Q: What chemical problem does this site on Cmr5, a CRISPR type III-B/RAMP module-associated protein from Marinobacterium, pose for a binder?

A: Its helices present leucines, alanines and aromatic rings alongside polar and charged side chains. A binder has to cover the greasy surface while leaving the polar groups either a partner or access to water.

Q: The target sequence is: MSPRKSVETASRQQTIAQQRAGFALKKVLAVTPDKETANRFKAYANSLPAMIQTNGIGQALAFAKMKGNGRGPEASAWLALYKAVSEWLTTGERGIWPAQQDVMEAIVAGDQYQYQRAHAEAQALLSWIKQFARAEIAGDSHE

The starting design, an 82-residue minibinder, is: DKEEILKALKKFLNGLKEFAKEEGNEDALKAVEEALETFEESAKEFEDAGGDDDELFEEIFDEFIDDMIEIKKLIEEFEENQ

Co-folded model of the target and the binder:
């Protein structure tokens, strides 16, 4: 047995909470260079949790996907937000539907248990995106 | 680009520092200040090592994420008690 290898592996392995926070951070960083898209991405990330709660994750994500089909910063922001949630739910180590390419097809085919998990994971991811957006706003005010 | 990412991470910490001050959240402010101090030391070590040590970069990123988890918890607890 290799104690050093085990220690190194343990020190670099991430919990689901660490993976979620890191994933959210990377998605926020990806939109940050385009200020107009980033501002709208933040606003929509603040709105999407309520839409999921009120209308269900399927309808909320279908709306985001539809809005993302246009042009301009609004469409770019909706598309980025849709893809962030879709990727979190369909790829990665802890994806609910790791074999799917897009979350809308997965939701239609999924069962009630997967739907409930998807709802919870989408809300947890969006909570992190909101936190990082909050930090950006405060930082911009003092720069 | 690892240097650009580190600049962005420091910006997030500075933003949270100002947010904690405005909110009057002393616990979060202390946690952010400690995270900034550690981050700056690690970023200097990364720069001194040539700015291309993938293992050190990943350690800095992972520690940043751990700090964000703690800070988020402190902010949420404070706001729940308001």
């Amino acid at each position: 047995m290799s104690p050093r290898k085990s220690v190194e592996t343990a020190s670099r392995q991430q919990t689901i909470a660490q993976q979620r926070a890191g994933f959210a951070l990377k998605k926020v960083l990806a939109v940050t260079p385009d200020k107009e898209t980033a501002n709208r991405f933040k606003a929509y990330a603040n709105s999407l949790p309520a839409m999921i709660q009120t209308n269900g994750i399927g309808q909320a994500l279908a709306f985001a996907k539809m809005k993302g089909n246009g042009r301009g910063p609004e469409a770019s922001a909706w598309l980025a937000l849709y893809k962030a949630v879709s990727e979190w739910l369909t790829t990665g180590e802890r994806g609910i539907w790791p074999a799917q390419q897009d979350v809308m097809e997965a939701i239609v085919a999924g069962d009630q248990y997967q739907y409930q998990r998807a709802h919870a994971e989408a809300q947890a991811l969006l909570s992190w995106i909101k936190q990082f957006a909050r930090a950006e706003i405060a930082g911009d005010s003092h720069e | 680009d690892k240097e650009e990412i580190l600049k962005a991470l420091k910006k997030f910490l500075n933003g949270l520092k100002e947010f904690a001050k405005e909110e009057g959240n002393e616990d979060a402010l202390k946690a952010v200040e400690e995270a900034l101090e550690t981050f700056e030391e690690s970023a200097k070590e990364f720069e001194d090592a040539g700015g291309d040590d993938d293992e050190l970069f990943e350690e800095i990123f992972d520690e940043f994420i751990d700090d964000m988890i703690e800070i988020k918890k402190l902010i949420e607890e404070f706001e729940e008690n308001q």

How do they meet?

A: The binder lays its first and third helices against the target, covering target Leu25, Trp128 and Phe132. All structures and binding outcomes here are computational estimates, and none has been measured.

Q: Is the Glu76Lys variant predicted to bind more strongly than the starting design?

A: No, it appears to bind far more weakly. Glu76, on the binder's third helix, only grazes target Ser127, and with lysine there is no reliable model of the complex. Charge reversal may be responsible, but so faint a contact does not explain the loss.

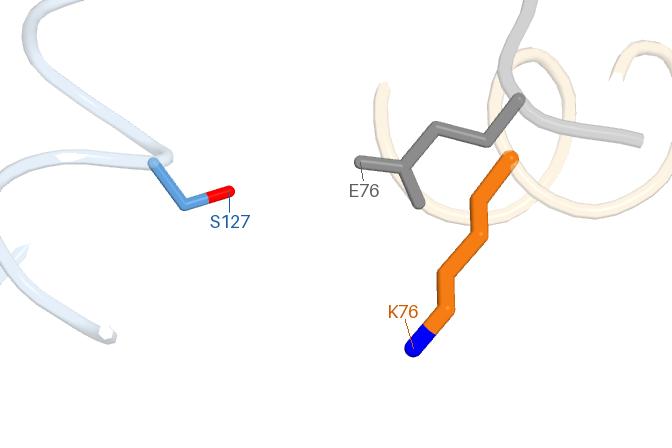
Glu76Lys is shown near target Ser127, with the old side chain gray, the new one orange and the target's residues blue. Throughout, dashed lines are the polar contacts of just the one model drawn; only those that persist from model to model count as bonds in the text.

Q: If the binder carried Lys11Asn, would its binding get stronger?

A: No, it is predicted to weaken sharply. Lys11, on the binder's first helix, forms a salt bridge with target Asp140, whereas the short, neutral asparagine just brushes Gly139 and Asp140. Binder Asp62 also loses its hydrogen bond to target Gln14, and binder Ile69 its contact with target Ala17. Lysine's reach and charge probably both matter.

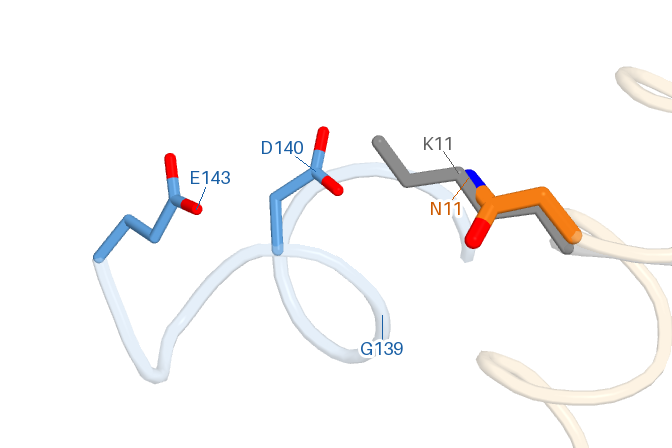
Lys11Asn is shown with target Gly139, Asp140 and Glu143.

Q: After the Glu18Asp mutation, does binding go down?

A: Yes, predicted binding goes down a long way. Glu18, on the binder's first helix, lies against target His142 and hydrogen-bonds to it. Aspartate keeps the charge but is one methylene shorter, so it may fail to reach, though the variant cannot be placed well enough to tell.

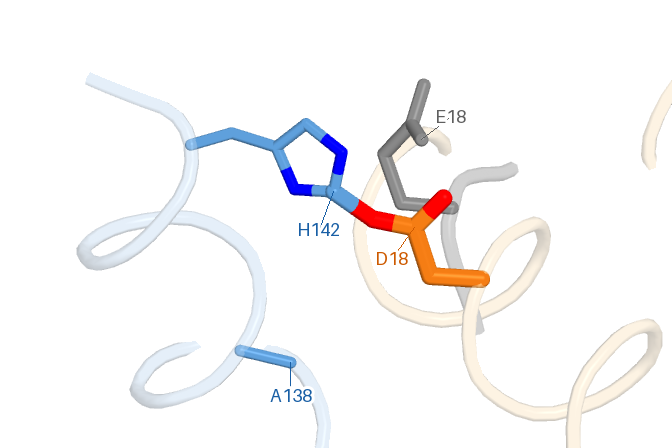
Glu18Asp is shown with target Ala138 and His142.

Q: Suppose the current lead acquires Leu9Ile. Which direction would binding move?

A: Steeply downward, by the prediction, so the starting design remains the lead. Leu9, on the binder's first helix, rests against target Leu25. Isoleucine is just as large but branches nearer the backbone, which could spoil that fit. Its own contacts are uncertain because no convincing complex emerges.

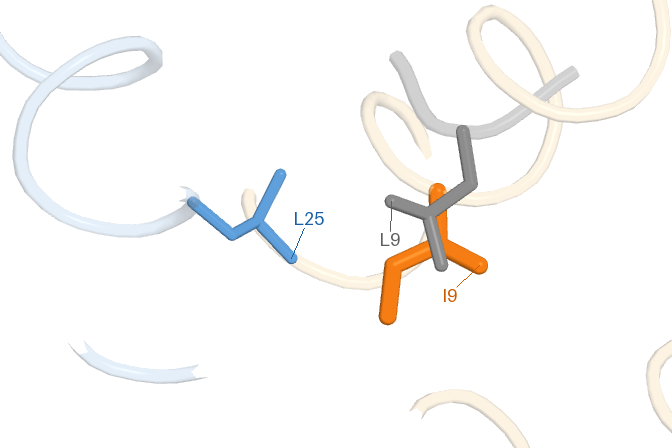
Leu9Ile is shown beside target Leu25.

Q: Is the Ala8Val variant predicted to bind more strongly?

A: Yes, it appears to, and it becomes the current lead. Ala8, on the binder's first helix, hardly reaches target Leu29, while valine's extra methyl groups settle against it. Binder Ile65 also gains contact with target Leu25. The larger hydrophobic side chain plausibly fills a gap.

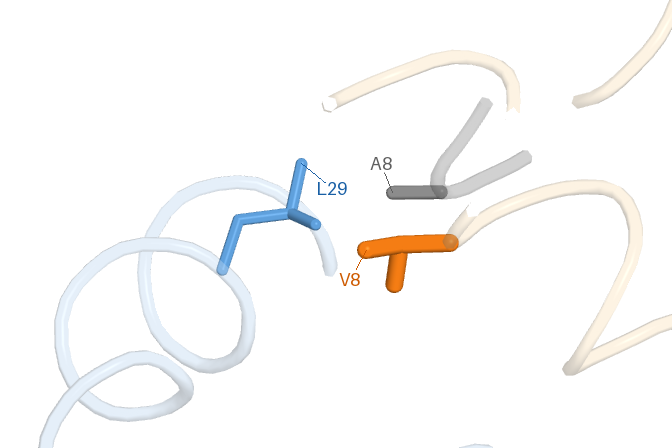
Ala8Val is shown beside target Leu29.

Q: If this lead also carried Ile69Phe, would binding get stronger?

A: No, it is expected to become much weaker. Ile69, on the binder's third helix, nestles among target Ala17, Gln18 and Trp128. The phenylalanine variant has no dependable bound arrangement, perhaps because a rigid ring is too bulky for that space.

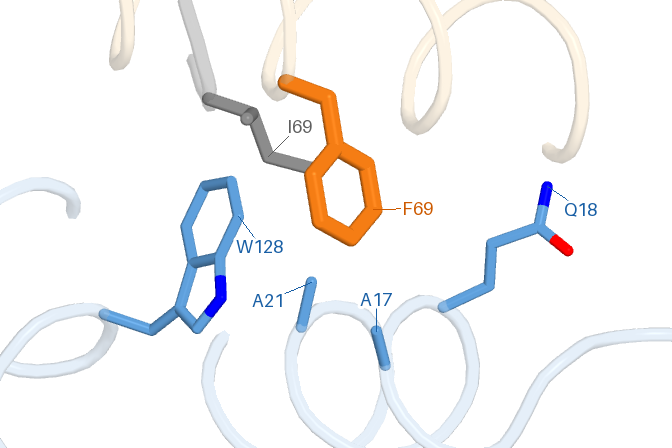
Ile69Phe is shown with target Ala17, Gln18, Ala21 and Trp128.

Q: Does binding drop after Phe12Asn?

A: Yes, the computed drop is large. Phe12, on the binder's first helix, contacts target Leu25, Phe132, Ala135 and Glu136. With asparagine, the binder's placement becomes uncertain. A small amide probably covers this mostly nonpolar patch poorly, and burying it would cost hydrogen bonds to water.

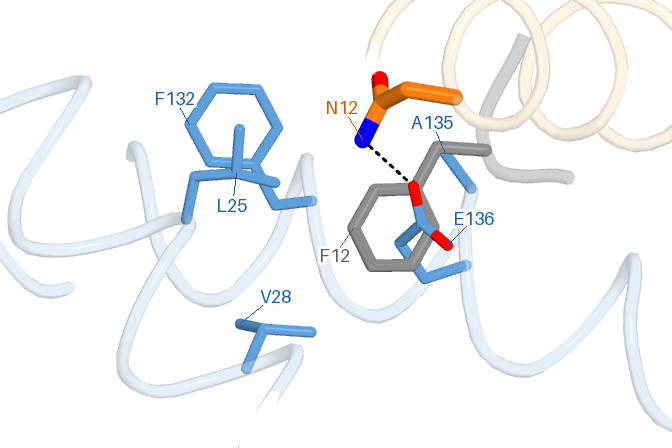
Phe12Asn is shown with target Leu25, Val28, Phe132, Ala135 and Glu136.

Q: Which way would binding move if the current lead acquired Lys72Gln?

A: Far downward, according to the prediction. Lys72, on the binder's third helix, hydrogen-bonds to target Ser127 and lies along Ser127, Trp128 and Gln131. Lysine offers a long hydrocarbon stem with a charged tip. The shorter, neutral glutamine may be unable to fill both roles, although there is no trustworthy structure to show it.

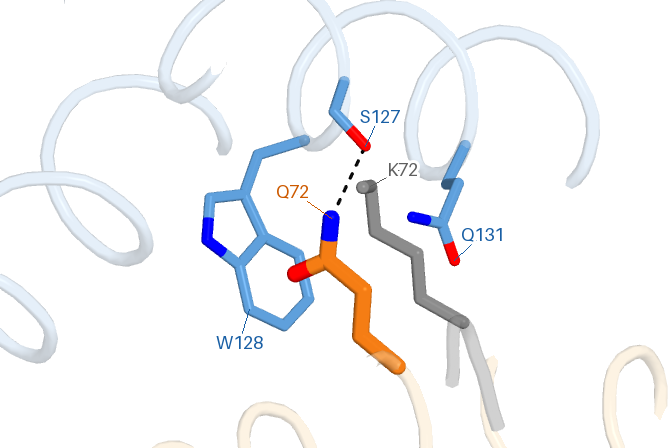
Lys72Gln is shown with target Ser127, Trp128 and Gln131.

Q: Is the Phe61Val variant predicted to bind more strongly?

A: Yes, it appears stronger, and Val61 joins Val8 in the current lead. Phe61, on the binder's third helix, leans on target Leu25 and Lys26, while valine makes no consistent target contact. Elsewhere, binder Phe64 gains contact with target Phe132, and binder Glu18 loses its hydrogen bond to target His142. Removing the ring may let the helix settle differently, but the contacts alone do not explain the gain.

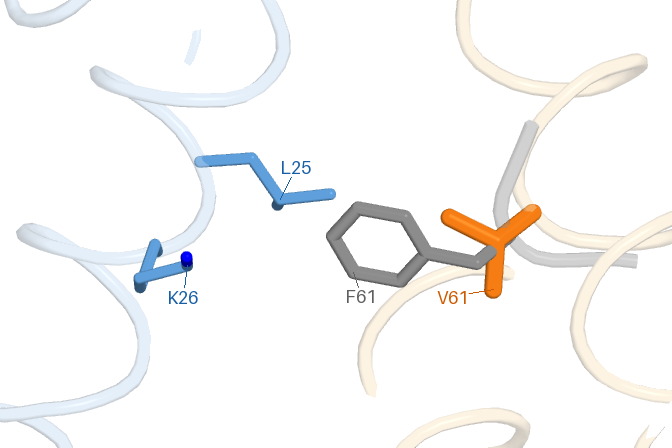
Phe61Val is shown with target Leu25 and Lys26.

Q: If the binder carried Phe12Leu, would binding get stronger?

A: No, predicted binding stays about the same, and the lead keeps Phe12. Leucine gives up target Leu25 but still meets Phe132, Ala135 and Glu136. Set beside the asparagine result, this suggests that the position needs hydrophobic bulk, which need not be aromatic.

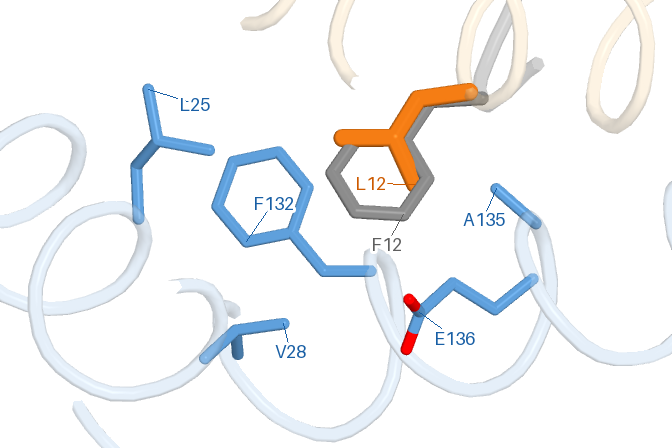
Phe12Leu is shown with target Leu25, Val28, Phe132, Ala135 and Glu136.

Q: After Phe19Ile, does binding go down?

A: No, it is predicted to go up, and the mutation is carried forward. Phe19, on the binder's first helix, rests on target Arg134, and isoleucine touches both Arg134 and Ala138. Along the same helix, Lys11 gains contact with target Gly139, Glu18 regains its hydrogen bond to target His142, and Glu23 forms a salt bridge with target Arg134. The smaller side chain may let this whole stretch sit more snugly.

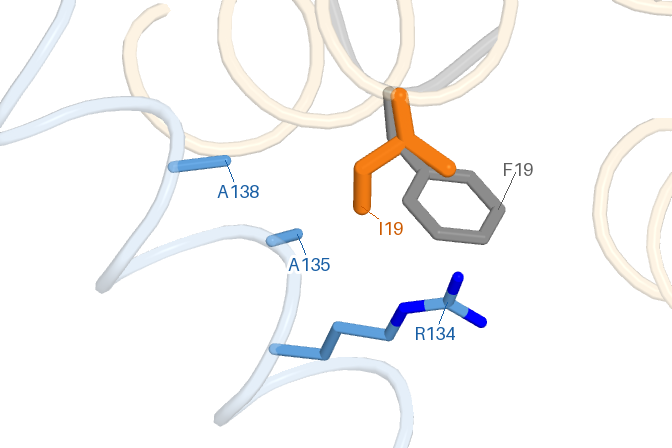
Phe19Ile is shown with target Arg134, Ala135 and Ala138.

Q: Suppose this new lead acquires Glu23Gln. Where would binding move?

A: Probably nowhere; the prediction is flat, and Glu23 stays. The neutral amide loses the salt bridge and only skims target Arg134. That bridge seems to add little, perhaps because water competes for it or because binder Glu79 also pairs with this arginine.

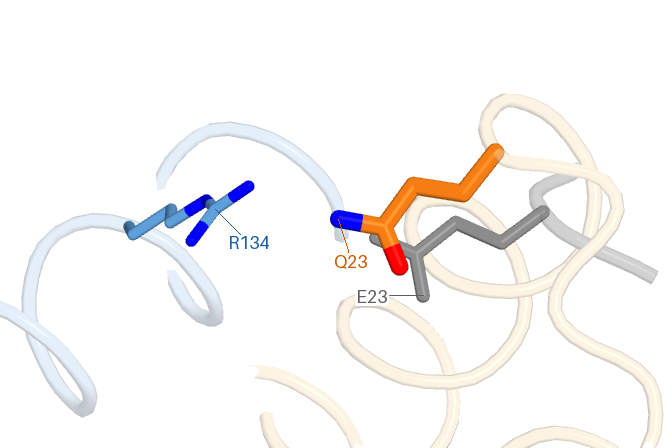
Glu23Gln is shown beside target Arg134.

Q: Is the Glu55Lys variant predicted to bind more strongly?

A: No, it appears comparable and is not kept. Neither side chain at this position on the binder's third helix has a lasting contact with the target, which probably explains why reversing the charge is tolerated.

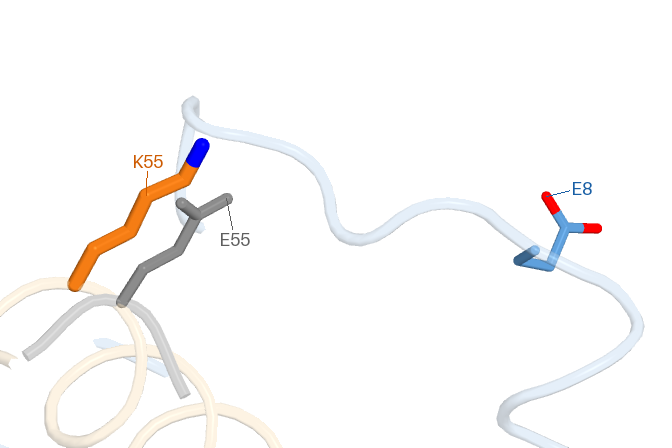
Glu55Lys is shown with target Glu8.

Q: Would binding get stronger if the binder carried Glu18Lys?

A: No, it is expected to stay about the same, so Glu18 remains. Lysine still lies against target His142, but its hydrogen bond goes to target Ser141 instead. Since long side chains of either charge serve, while aspartate fares badly in the starting design, reach seems to matter more than charge.

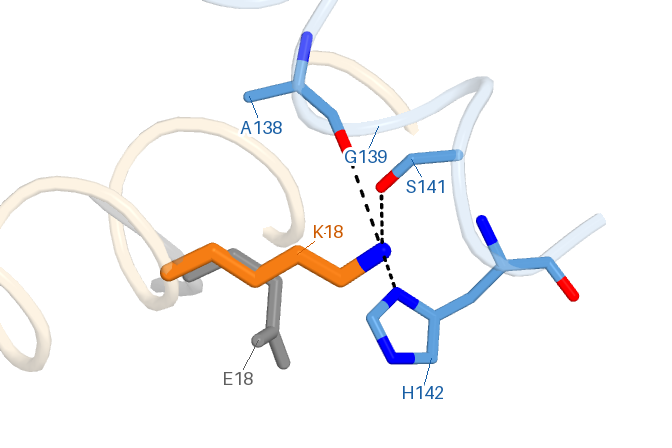
Glu18Lys is shown with target Ala138, Gly139, Ser141 and His142.

Q: Does binding fall after Ile19Gln?

A: Yes, modelled binding falls a great deal, and the lead keeps Ile19. Glutamine makes a hydrogen bond to target Gln131 but gives up the packing against Arg134 and Ala138. The new bond apparently cannot replace the nonpolar contact that isoleucine, and less effectively phenylalanine, supplies.

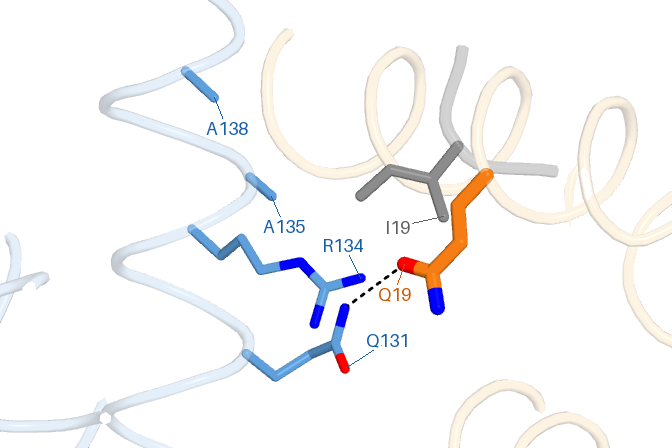
Ile19Gln is shown with target Gln131, Arg134, Ala135 and Ala138.

Q: If the current lead acquired Glu76Gln, which direction would binding move?

A: Probably neither; predicted binding stays level, and the lead is unchanged. In this lead Glu76 hydrogen-bonds to target Ser127, while glutamine holds no regular contact. Both the bond and the negative charge seem dispensable, so the earlier loss with lysine may reflect its positive charge, although that variant has a different background.

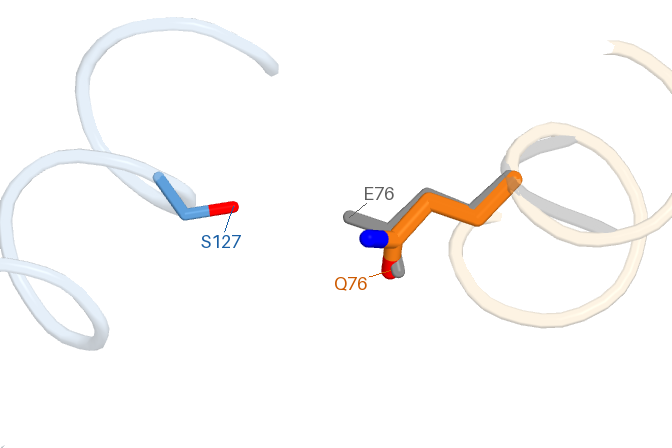
Glu76Gln is shown beside target Ser127.

Q: Which design comes out best overall?

A: The Ala8Val/Phe19Ile/Phe61Val variant, which has a confidently modelled interface and is predicted to bind far more strongly than the starting design.

Its sequence is: DKEEILKVLKKFLNGLKEIAKEEGNEDALKAVEEALETFEESAKEFEDAGGDDDELFEEIVDEFIDDMIEIKKLIEEFEENQ

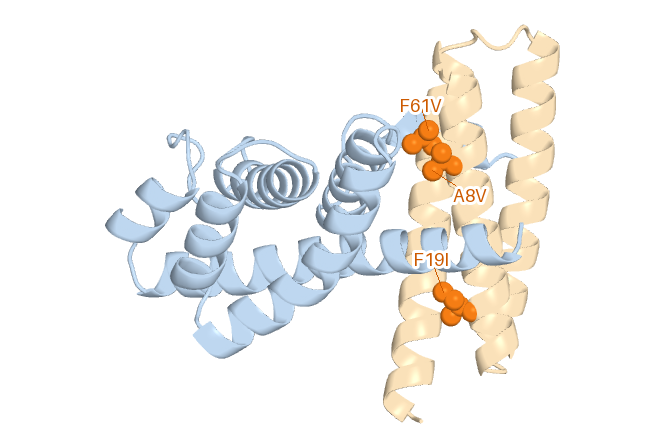
The final complex is shown with the target pale blue, the binder pale orange and the side chains changed by Ala8Val/Phe19Ile/Phe61Val as orange spheres.

Q: What does this target want from a binder?

A: The predictions favor closely fitted hydrophobic side chains. On the binder's first helix, these are valine at 8 against target Leu29, leucine at 9 against Leu25, phenylalanine or leucine at 12 against Phe132 and Ala135, and isoleucine at 19 against Arg134 and Ala138. On the third helix, they favor isoleucine at 69 beside target Trp128, and valine over phenylalanine at 61. Binder Leu16, Phe64, Ile65 and Met68 complete the modelled packing, though no variant tests them.

Among polar positions, the predictions favor lysine at 11 for target Glu136 and Asp140, lysine at 72 along target Ser127, Trp128 and Gln131, and a long side chain at 18 to reach target His142. The negative charges at binder positions 23, 55 and 76 each appear optional. They disfavor polar amides at 12 and 19, shorter replacements at 11, 18 and 72, isoleucine at 9, a bulky ring at 69 and lysine at 76.